Designing an antibody Fv against a putative Flavobacteriaceae endonuclease

This site, on a putative endonuclease from Flavobacteriaceae, poses a mixed chemical problem. Aromatic and aliphatic side chains lie among many arginines and lysines, beside a strand with backbone groups available for hydrogen bonding. A binder has to cover the greasy surface while accommodating the charges around it.

Target sequence: MKSSFVYILTNTYRTTFYIGVTSDLKKRITEHIEGFGSAFIKRYNLKDLIFFEEFSNINQTIEREKQLKNWHREWKLNLIREQNPSLSTLII

Starting Fv: VH: QVQLVQSGAEVKKPGSSVKVSCKASGGSSSILYVSWVRQAPGQGLEWMGGILPLLGITNYAQKFQGRVTITADESTSTAYMELSSLRSEDTAVYYCARSEDDDDGFHFIFGHGLDIWGQGTTVTVSS VL: QSALTQPASVSASPGQSITISCTGTSSDVDFFKFVSWYQQHPGKAPKLLIFDDDDTPSGVSHRFSGSKSGNTASLTISGLQAEDEADYYCASDGPKDPLVFGTGTKVTVL

Predicted structure:
Amino acid sequence: MKSSFVYILTNTYRTTFYIGVTSDLKKRITEHIEGFGSAFIKRYNLKDLIFFEEFSNINQTIEREKQLKNWHREWKLNLIREQNPSLSTLII
Amino acid sequence: QVQLVQSGAEVKKPGSSVKVSCKASGGSSSILYVSWVRQAPGQGLEWMGGILPLLGITNYAQKFQGRVTITADESTSTAYMELSSLRSEDTAVYYCARSEDDDDGFHFIFGHGLDIWGQGTTVTVSS
Amino acid sequence: QSALTQPASVSASPGQSITISCTGTSSDVDFFKFVSWYQQHPGKAPKLLIFDDDDTPSGVSHRFSGSKSGNTASLTISGLQAEDEADYYCASDGPKDPLVFGTGTKVTVL
């Protein structure tokens, strides 16, 4: 059984957001912090983890990703706020 | 199409405060990120701060920290900017502005690419 | 607070091309990541011309083009027309504020 994750990164100002998926959240976040992340994450300097969801398999994660892609932006923001009202950086 | 309509011109004395409103209407009327930008006569544009009400985020420019308060009322789709301890150099046109929707499903950016502007509110501070 | 540096004025004749520079003040590579450009006619609110360095909003003429290299962004106006006479501002992210405007450039059409 392998875990997989949907996660959200933001910048210092909390004005730019990126939704990603990974099978290894700790490794993926370390890569972003060290500057080996996607071009978008590097371009906007997104280093702060503010949200994640864990799933027991990759198919559930892919389905969640598709769902989030189709949500209205307001619903995505409400999801973040409900789970992390302070928008504090999460330590994993 | 979203429109931003601001409150009317104001004349204020030094030491007082002013509160300018910015109401979103038409199209998508939800308040996402609203920025406040001012322009003194003959001068350039100056960002004052912005608010993202859905997340409870308020950003203030360092120059105005401690004198500006930005709030929003989501039920009326209205943002407010209050500037206190007014001085003559605060005489300016005050704009509210926001970006159009730039959501590609996995990325969203607020506070950049300001393509929707209010009409401006003239505030005159005279001794 | 530092503003982004622009030339105070630029002038040219109708049909010519002009380029307006916008220079970031930070040596920190984590900022000045995306630039927008605004046109402002007297007495009117600014109008967005370019966002995300080189993208043009719907309804804006492609006579306006943007570019960025290193710590300098540029707005080019080709085929200069009388209605292009206005003030032009760049804006970008800064180390102290999430949005900082440039000092502004007055364009005069001769």

Every structure and outcome here is computed, with effects on binding read from modelled complexes rather than measured. Numbering is sequential along each chain, with no antibody scheme applied. Binder residues are marked heavy-chain or light-chain, and all others belong to the target.

In the starting design, the heavy-chain CDR-H3 loop pairs its backbone with Thr15, Phe17 and Ile19, while CDR-H2 covers Phe17, Leu77 and Leu87. The light chain meets Tyr13, Arg43 and Tyr44. This design is the first running best.

Trial 1 combines heavy-chain p.Leu55Ser and p.Ile57Asp with light-chain p.Pro95Phe, and predicted affinity is far lower. In CDR-H2, heavy-chain Leu55 packs against Phe17, Leu77 and Leu87, and heavy-chain Ile57 against Arg14 and Leu87. Light-chain Pro95 only grazes Tyr13. The variant cannot be placed reliably, so its contacts are unknown, but putting two polar groups against a hydrophobic patch is a plausible cause.

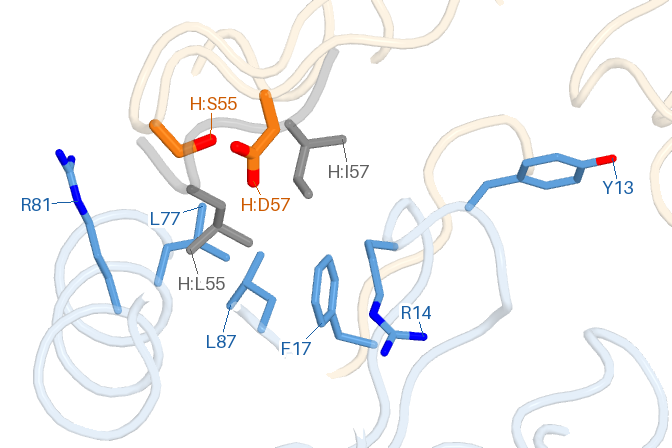
Heavy-chain p.Leu55Ser and p.Ile57Asp laid onto the earlier pose near Arg14, Phe17, Leu77 and Leu87, with old side chains gray, new ones orange and target residues blue. Only one of the repeated predictions is pictured each time, with dashes for its possible hydrogen bonds; the text goes by what most predictions agree on, which may be fewer bonds.

Trial 2 makes heavy-chain p.Leu54Glu, p.Asp101Gln, p.Asp104Trp and p.Phe106Trp, and is predicted to bind far more weakly. No trustworthy pose emerges. Heavy-chain Leu54 normally rests on Glu74 and Leu77, so a glutamate there might be repelled by Glu74. Heavy-chain Asp101 gives up the charge behind its salt bridge to Arg73, and the tryptophans add bulk where the old residues lie near Lys69. Any of these could contribute.

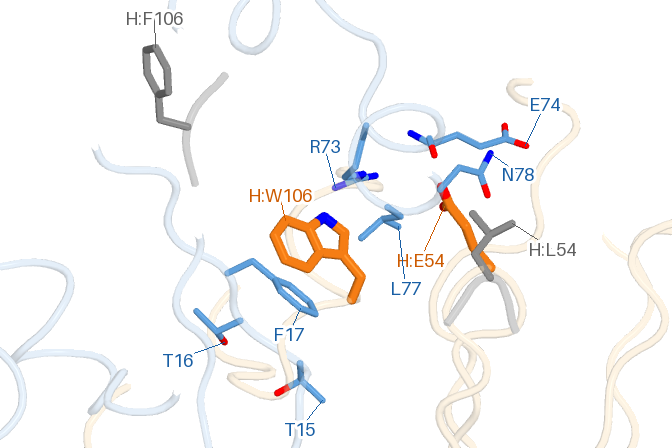
Heavy-chain p.Phe106Trp and p.Leu54Glu laid onto the earlier pose, with Phe17, Arg73, Glu74 and Leu77 among the target residues drawn.

With heavy-chain p.Leu55Glu and p.Phe110Asn plus light-chain p.Lys33Glu and p.Asp97Trp, trial 3 is predicted to impair binding. Both heavy-chain mutations replace hydrophobic residues that cover Phe17 and Leu77. Light-chain Lys33 packs on Arg43, and light-chain Asp97 brushes Tyr13. The model finds no dependable arrangement, so lost hydrophobic cover is only a likely explanation.

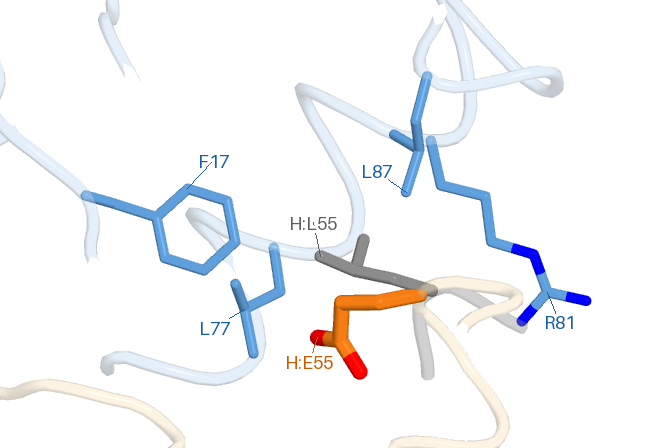
Heavy-chain p.Leu55Glu laid onto the earlier pose beside Phe17, Leu77, Arg81 and Leu87.

Trial 4 introduces heavy-chain p.Leu52Asn, p.Ile57Leu and p.Phe110Arg, and the modelled interaction gets much weaker. Heavy-chain Leu52 and Phe110 both touch Phe17 in the running best, and the latter also lies against Thr15, Arg73 and Leu77. An arginine would bring positive charge beside Arg73 in place of a nonpolar ring. That probably matters more than the conservative swap near Arg14, although the variant's position is too uncertain to check.

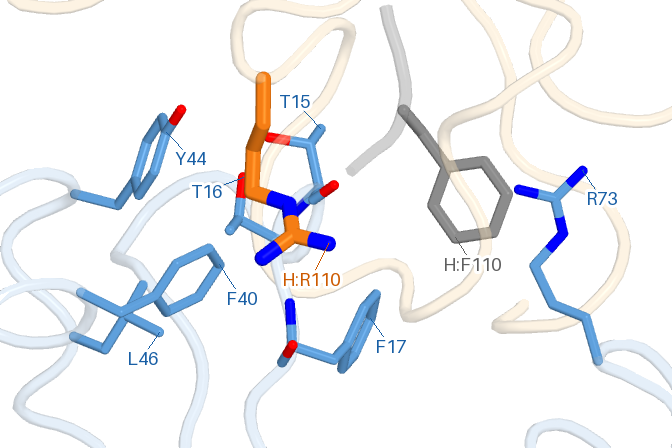
Heavy-chain p.Phe110Arg laid onto the earlier pose near Thr15, Phe17 and Arg73.

Trial 5 tests heavy-chain p.Ile109Ser alone, and predicted affinity is about unchanged. The CDR-H3 isoleucine packs against Phe40 and Tyr44, whereas the serine sits against Thr16 and makes a backbone hydrogen bond to Arg73. Heavy-chain Leu52 also loses touch with Phe17. Gains and losses appear to balance, and the mutation is not kept.

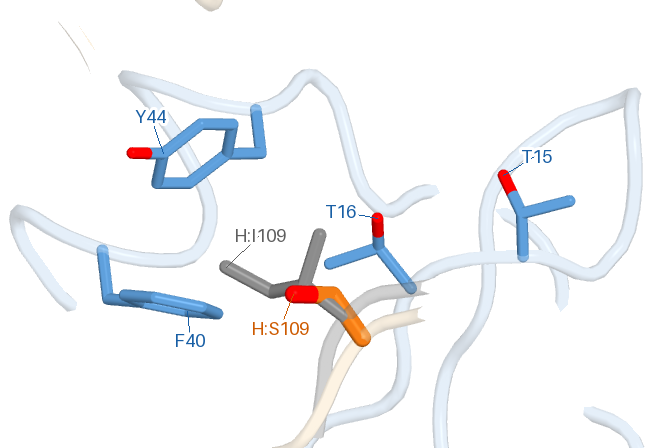
Heavy-chain p.Ile109Ser with Thr15, Thr16, Phe40 and Tyr44.

Heavy-chain p.Ile31Gly, the only mutation in trial 6, is expected to hurt. This CDR-H1 isoleucine has no stable contact with the target, and the variant yields no reliable pose. Glycine may loosen the loop, but the contacts do not explain the result.

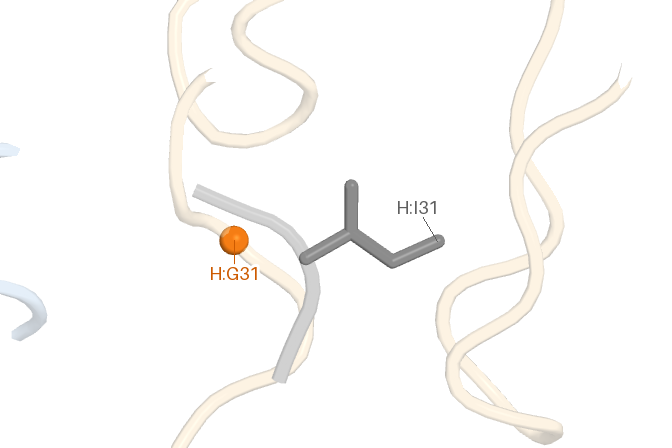
Heavy-chain p.Ile31Gly, with no target residue close enough to draw.

Trial 7 brings together heavy-chain p.Leu54Ile, p.Leu55Phe and p.Phe106Gly, and is predicted to bind more tightly. Heavy-chain Ile54 trades Glu74 for packing on Asn78 and Arg81, keeping Leu77 and the backbone hydrogen bond to Arg81. Heavy-chain Phe55 leaves Phe17 but spreads across Leu77, Ile80, Arg81, Pro85 and Leu87, a broad patch that seems to suit a flat ring. Heavy-chain Gly106 gives up packing on Glu65 and Lys69 while preserving the backbone pairing with Ile19, and heavy-chain Ile109 gains a backbone hydrogen bond to Arg73. Fuller coverage by CDR-H2 may account for the gain, though no mutation is isolated. All three enter the running best.

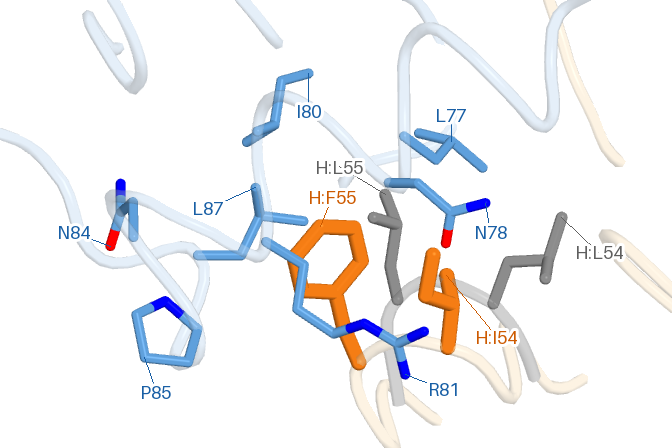
Heavy-chain p.Leu55Phe and p.Leu54Ile with Leu77, Asn78, Ile80, Arg81, Pro85 and Leu87.

In trial 8, light-chain p.Asp97Glu leaves the modelled interaction essentially as it is. The CDR-L3 aspartate hardly reaches Tyr13, while the glutamate makes a backbone hydrogen bond to it. This bond at the edge of the site seems to add little, and the running best stands.

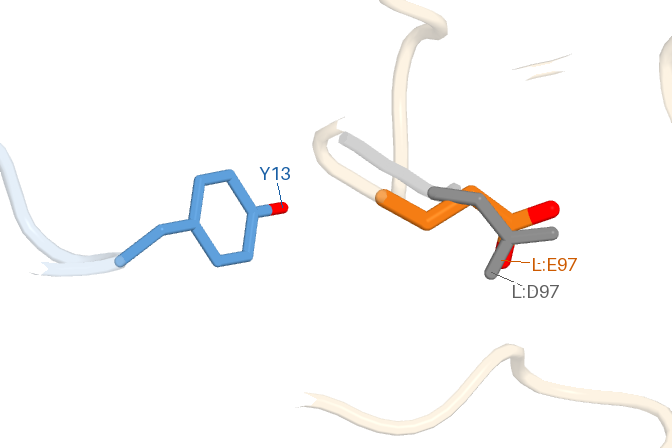
Light-chain p.Asp97Glu beside Tyr13.

Trial 9 applies heavy-chain p.Ile109Ser to the present running best, and predicted affinity is higher. Isoleucine and serine both pack on Thr16 and make the backbone hydrogen bond to Arg73, so the contacts offer no direct explanation. Unlike in trial 5, the isoleucine is already away from Phe40 and Tyr44. A small polar side chain may therefore suit the threonine neighbour without costing any aromatic packing. The serine is carried forward.

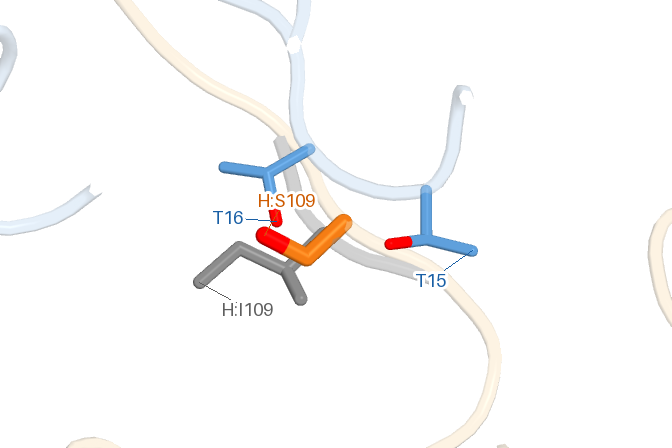
Heavy-chain p.Ile109Ser beside Thr15 and Thr16.

Trial 10 pairs heavy-chain p.Phe110Tyr with light-chain p.Phe32Ser and p.Lys33Asp, and the modelled interaction gets weaker. The tyrosine keeps the backbone pairing with Thr15 and the packing on Phe17, Arg73 and Leu77. In CDR-L1, light-chain Ser32 skims Arg43, where the phenylalanine makes no lasting contact. Light-chain Asp33 retains Tyr44 but loses the lysine's packing and backbone hydrogen bond with Arg43, and forms no salt bridge despite its opposite charge. Elsewhere, heavy-chain Ser109 gains hydrogen bonds to Thr15 and Thr16, while heavy-chain Asp101 loses its salt bridge to Arg73. The looser hold on Arg43 is one possible cause, and the set is dropped.

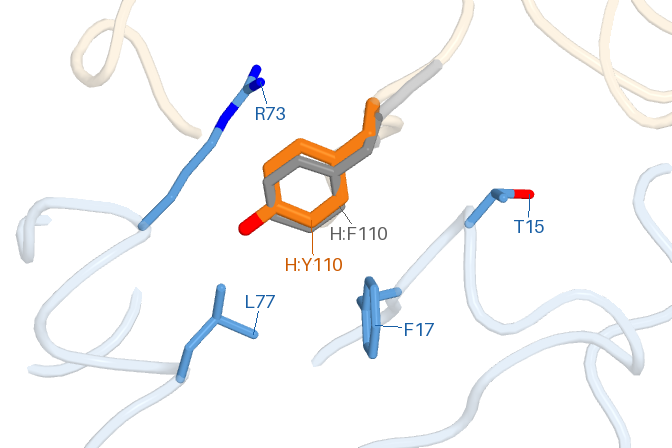
Heavy-chain p.Phe110Tyr with Thr15, Phe17, Arg73 and Leu77.

Heavy-chain p.Phe55Ile and p.Gly105Asp, together with light-chain p.Asp97Lys, make up trial 11, which is predicted to impair binding severely. The variant has no credible pose. Isoleucine is hydrophobic but probably cannot span the surface that heavy-chain Phe55 covers from Leu77 to Leu87. The other two positions have only marginal contacts, heavy-chain Gly105 with Lys69 and Lys76 and light-chain Asp97 with Tyr13, although replacing a glycine could also strain CDR-H3.

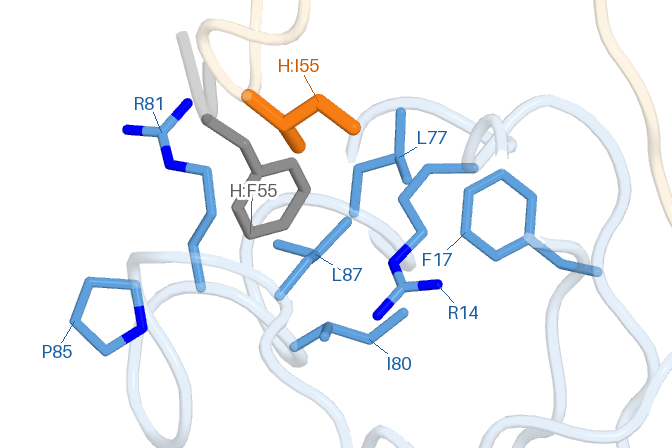
Heavy-chain p.Phe55Ile with Leu77, Ile80, Arg81, Pro85 and Leu87.

Trial 12 combines heavy-chain p.Ile31Gly and p.Glu100Arg with light-chain p.Phe34Val and p.Asp97Glu, and is predicted to improve binding. Heavy-chain Gly31 now makes a backbone hydrogen bond to Glu74, and its neighbour, heavy-chain Leu32, gains packing on Arg73. Heavy-chain Arg100 keeps the backbone hydrogen bond to Arg73 despite the charge reversal. Light-chain Val34 touches both Arg43 and Tyr44, where phenylalanine reaches only Tyr44, and light-chain Glu97 again bonds to Tyr13. Heavy-chain Phe108 gains Leu77 and loses Ile19.

The gain comes even though heavy-chain Asp101 loses its salt bridge and the framework's heavy-chain Glu74 approaches the target's like-charged Glu74. Smaller side chains may let CDR-H1 and CDR-L1 settle closer, but credit cannot be divided. Tried alone on earlier designs, the glycine is unfavorable and the glutamate neutral, so context appears to matter. All four are carried forward.

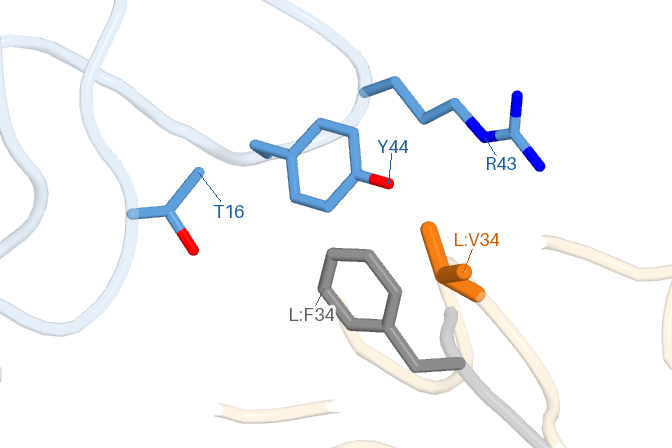
Light-chain p.Phe34Val with Thr16, Arg43 and Tyr44.

Trial 13 makes heavy-chain p.Leu32Asp and p.Ile57Ala with light-chain p.Pro95Gly, and predicted affinity is lower. Heavy-chain Asp32 forms a salt bridge with Arg73 in place of the leucine's packing on Arg73 and Glu74, and heavy-chain Ala57 falls short of Arg14. Light-chain Gly95 gains a backbone hydrogen bond to Tyr13, and heavy-chain Phe110 gains packing on Arg73. However, hydrogen bonds from heavy-chain Gly31 to Glu74 and heavy-chain Ser99 to Arg73 disappear. The new contacts apparently do not repay these losses, and nothing is kept.

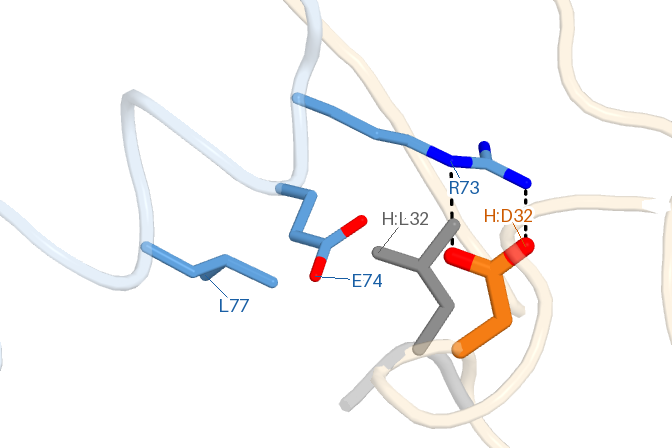
Heavy-chain p.Leu32Asp with Arg73, Glu74 and Leu77.

Light-chain p.Thr56Arg, in trial 14, makes no real difference to predicted affinity. Neither residue at this CDR-L2 position holds a contact with the target. Nearby, light-chain Asp52 gains hydrogen bonds to Arg43 and Tyr44 as light-chain Lys33 loses its bond to Arg43, which looks like an even exchange. The threonine stays.

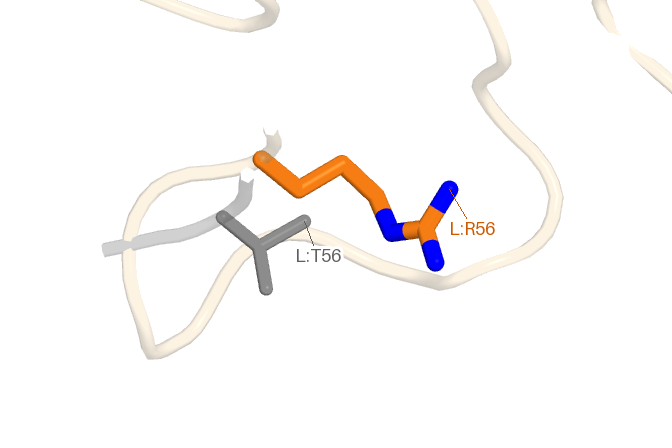
Light-chain p.Thr56Arg, with no target residue within drawing range.

Trial 15 reverses a CDR-L2 charge with light-chain p.Asp55Lys, and is predicted to bind about as tightly as the running best. The position is clear of the target before and after, which probably explains why its charge matters so little. The mutation is not adopted.

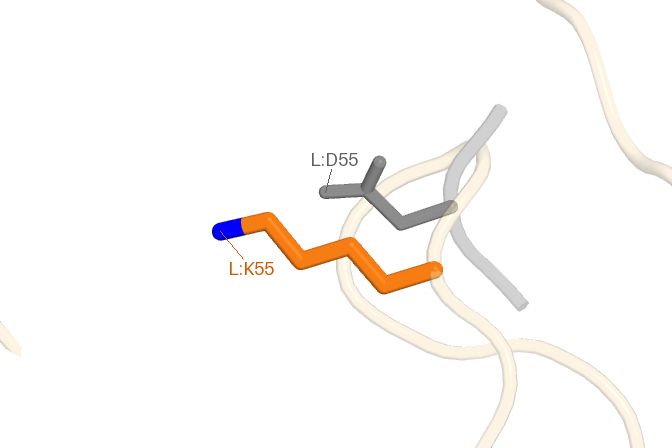
Light-chain p.Asp55Lys, with no target residue near enough to show.

Trial 16 joins heavy-chain p.Gly31Thr to light-chain p.Val34Asp, p.Asp53Val and p.Pro95Gly, and is expected to hurt. Heavy-chain Thr31 packs on Glu74 and hydrogen-bonds to it, and heavy-chain Ser29 adds another bond there. The light chain, however, gives up much of its grip. Light-chain Asp34 barely reaches Tyr44 and no longer packs on Arg43, light-chain Val53 cannot make the aspartate's salt bridge to Arg43, and light-chain Gly95 loses a faint contact with Tyr13. Backbone hydrogen bonds from light-chain Lys33 to Arg43 and heavy-chain Ile54 to Arg81 also go. Releasing Arg43 is the likeliest cost, and the set is discarded.

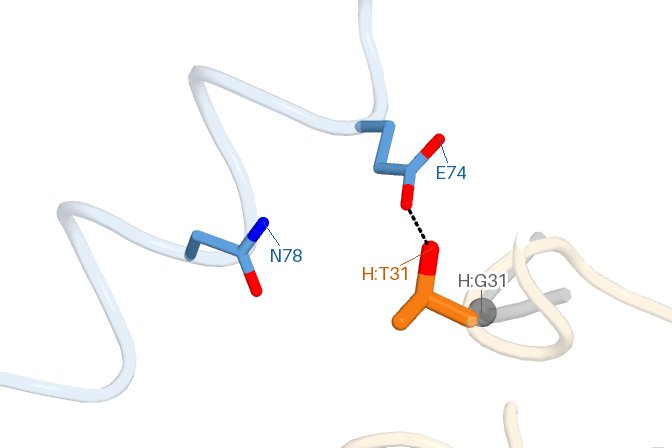
Heavy-chain p.Gly31Thr beside Glu74 and Asn78.

In trial 17, heavy-chain p.Asp102Glu has little effect on the modelled interaction. The CDR-H3 residue goes from brushing Arg73 to making a backbone hydrogen bond with it, while light-chain Lys33 loses its packing on Arg43. The longer acid finds no salt bridge, and the running best is unchanged.

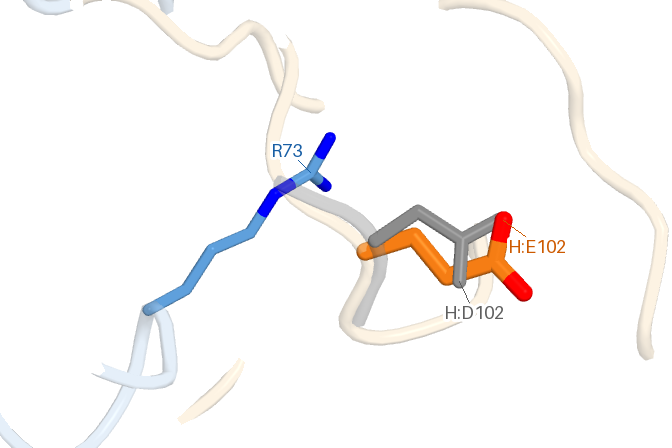
Heavy-chain p.Asp102Glu beside Arg73.

The overall best is the design from trial 12. It carries heavy-chain p.Ile31Gly, p.Leu54Ile, p.Leu55Phe, p.Glu100Arg, p.Phe106Gly and p.Ile109Ser, with light-chain p.Phe34Val and p.Asp97Glu. It is predicted to bind far more tightly than the starting design, although confidence in its modelled interface is only moderate.

Final Fv: VH: QVQLVQSGAEVKKPGSSVKVSCKASGGSSSGLYVSWVRQAPGQGLEWMGGILPIFGITNYAQKFQGRVTITADESTSTAYMELSSLRSEDTAVYYCARSRDDDDGGHFSFGHGLDIWGQGTTVTVSS VL: QSALTQPASVSASPGQSITISCTGTSSDVDFFKVVSWYQQHPGKAPKLLIFDDDDTPSGVSHRFSGSKSGNTASLTISGLQAEDEADYYCASDGPKEPLVFGTGTKVTVL

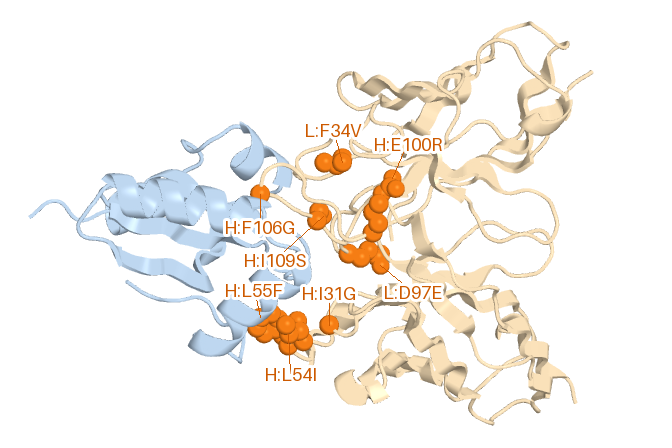
The whole final complex, with the target pale blue, the binder pale orange and side chains that differ from the start as orange spheres.

The predictions favor a hydrophobic centre anchored by backbone pairing. Heavy-chain Phe108 and Phe110 bond to the backbone of Phe17 and Thr15 while covering Phe17 and Leu77, with a small polar residue, heavy-chain Ser109, between them against Thr16. In CDR-H2, the favored arrangement is a branched aliphatic residue at heavy-chain position 54, an aromatic ring at 55 over Leu77, Ile80, Arg81, Pro85 and Leu87, and isoleucine at 57 against Arg14.

Around that centre, the predictions favor close packing and hydrogen bonds with the charged residues. Heavy-chain Gly31, Leu32 and residues 99 to 101 serve Arg73 and Glu74, while light-chain Lys33, Val34 and Asp53 hold Arg43, with the valine also on Tyr44. CDR-L3 adds contacts to Tyr13, and light-chain positions 55 and 56 tolerate the substitutions tried. The changes to avoid, inferred mostly from combined mutations, are polar or smaller residues at heavy-chain position 55, nonaromatic ones at 110, and acids that replace existing packing merely because an arginine is nearby.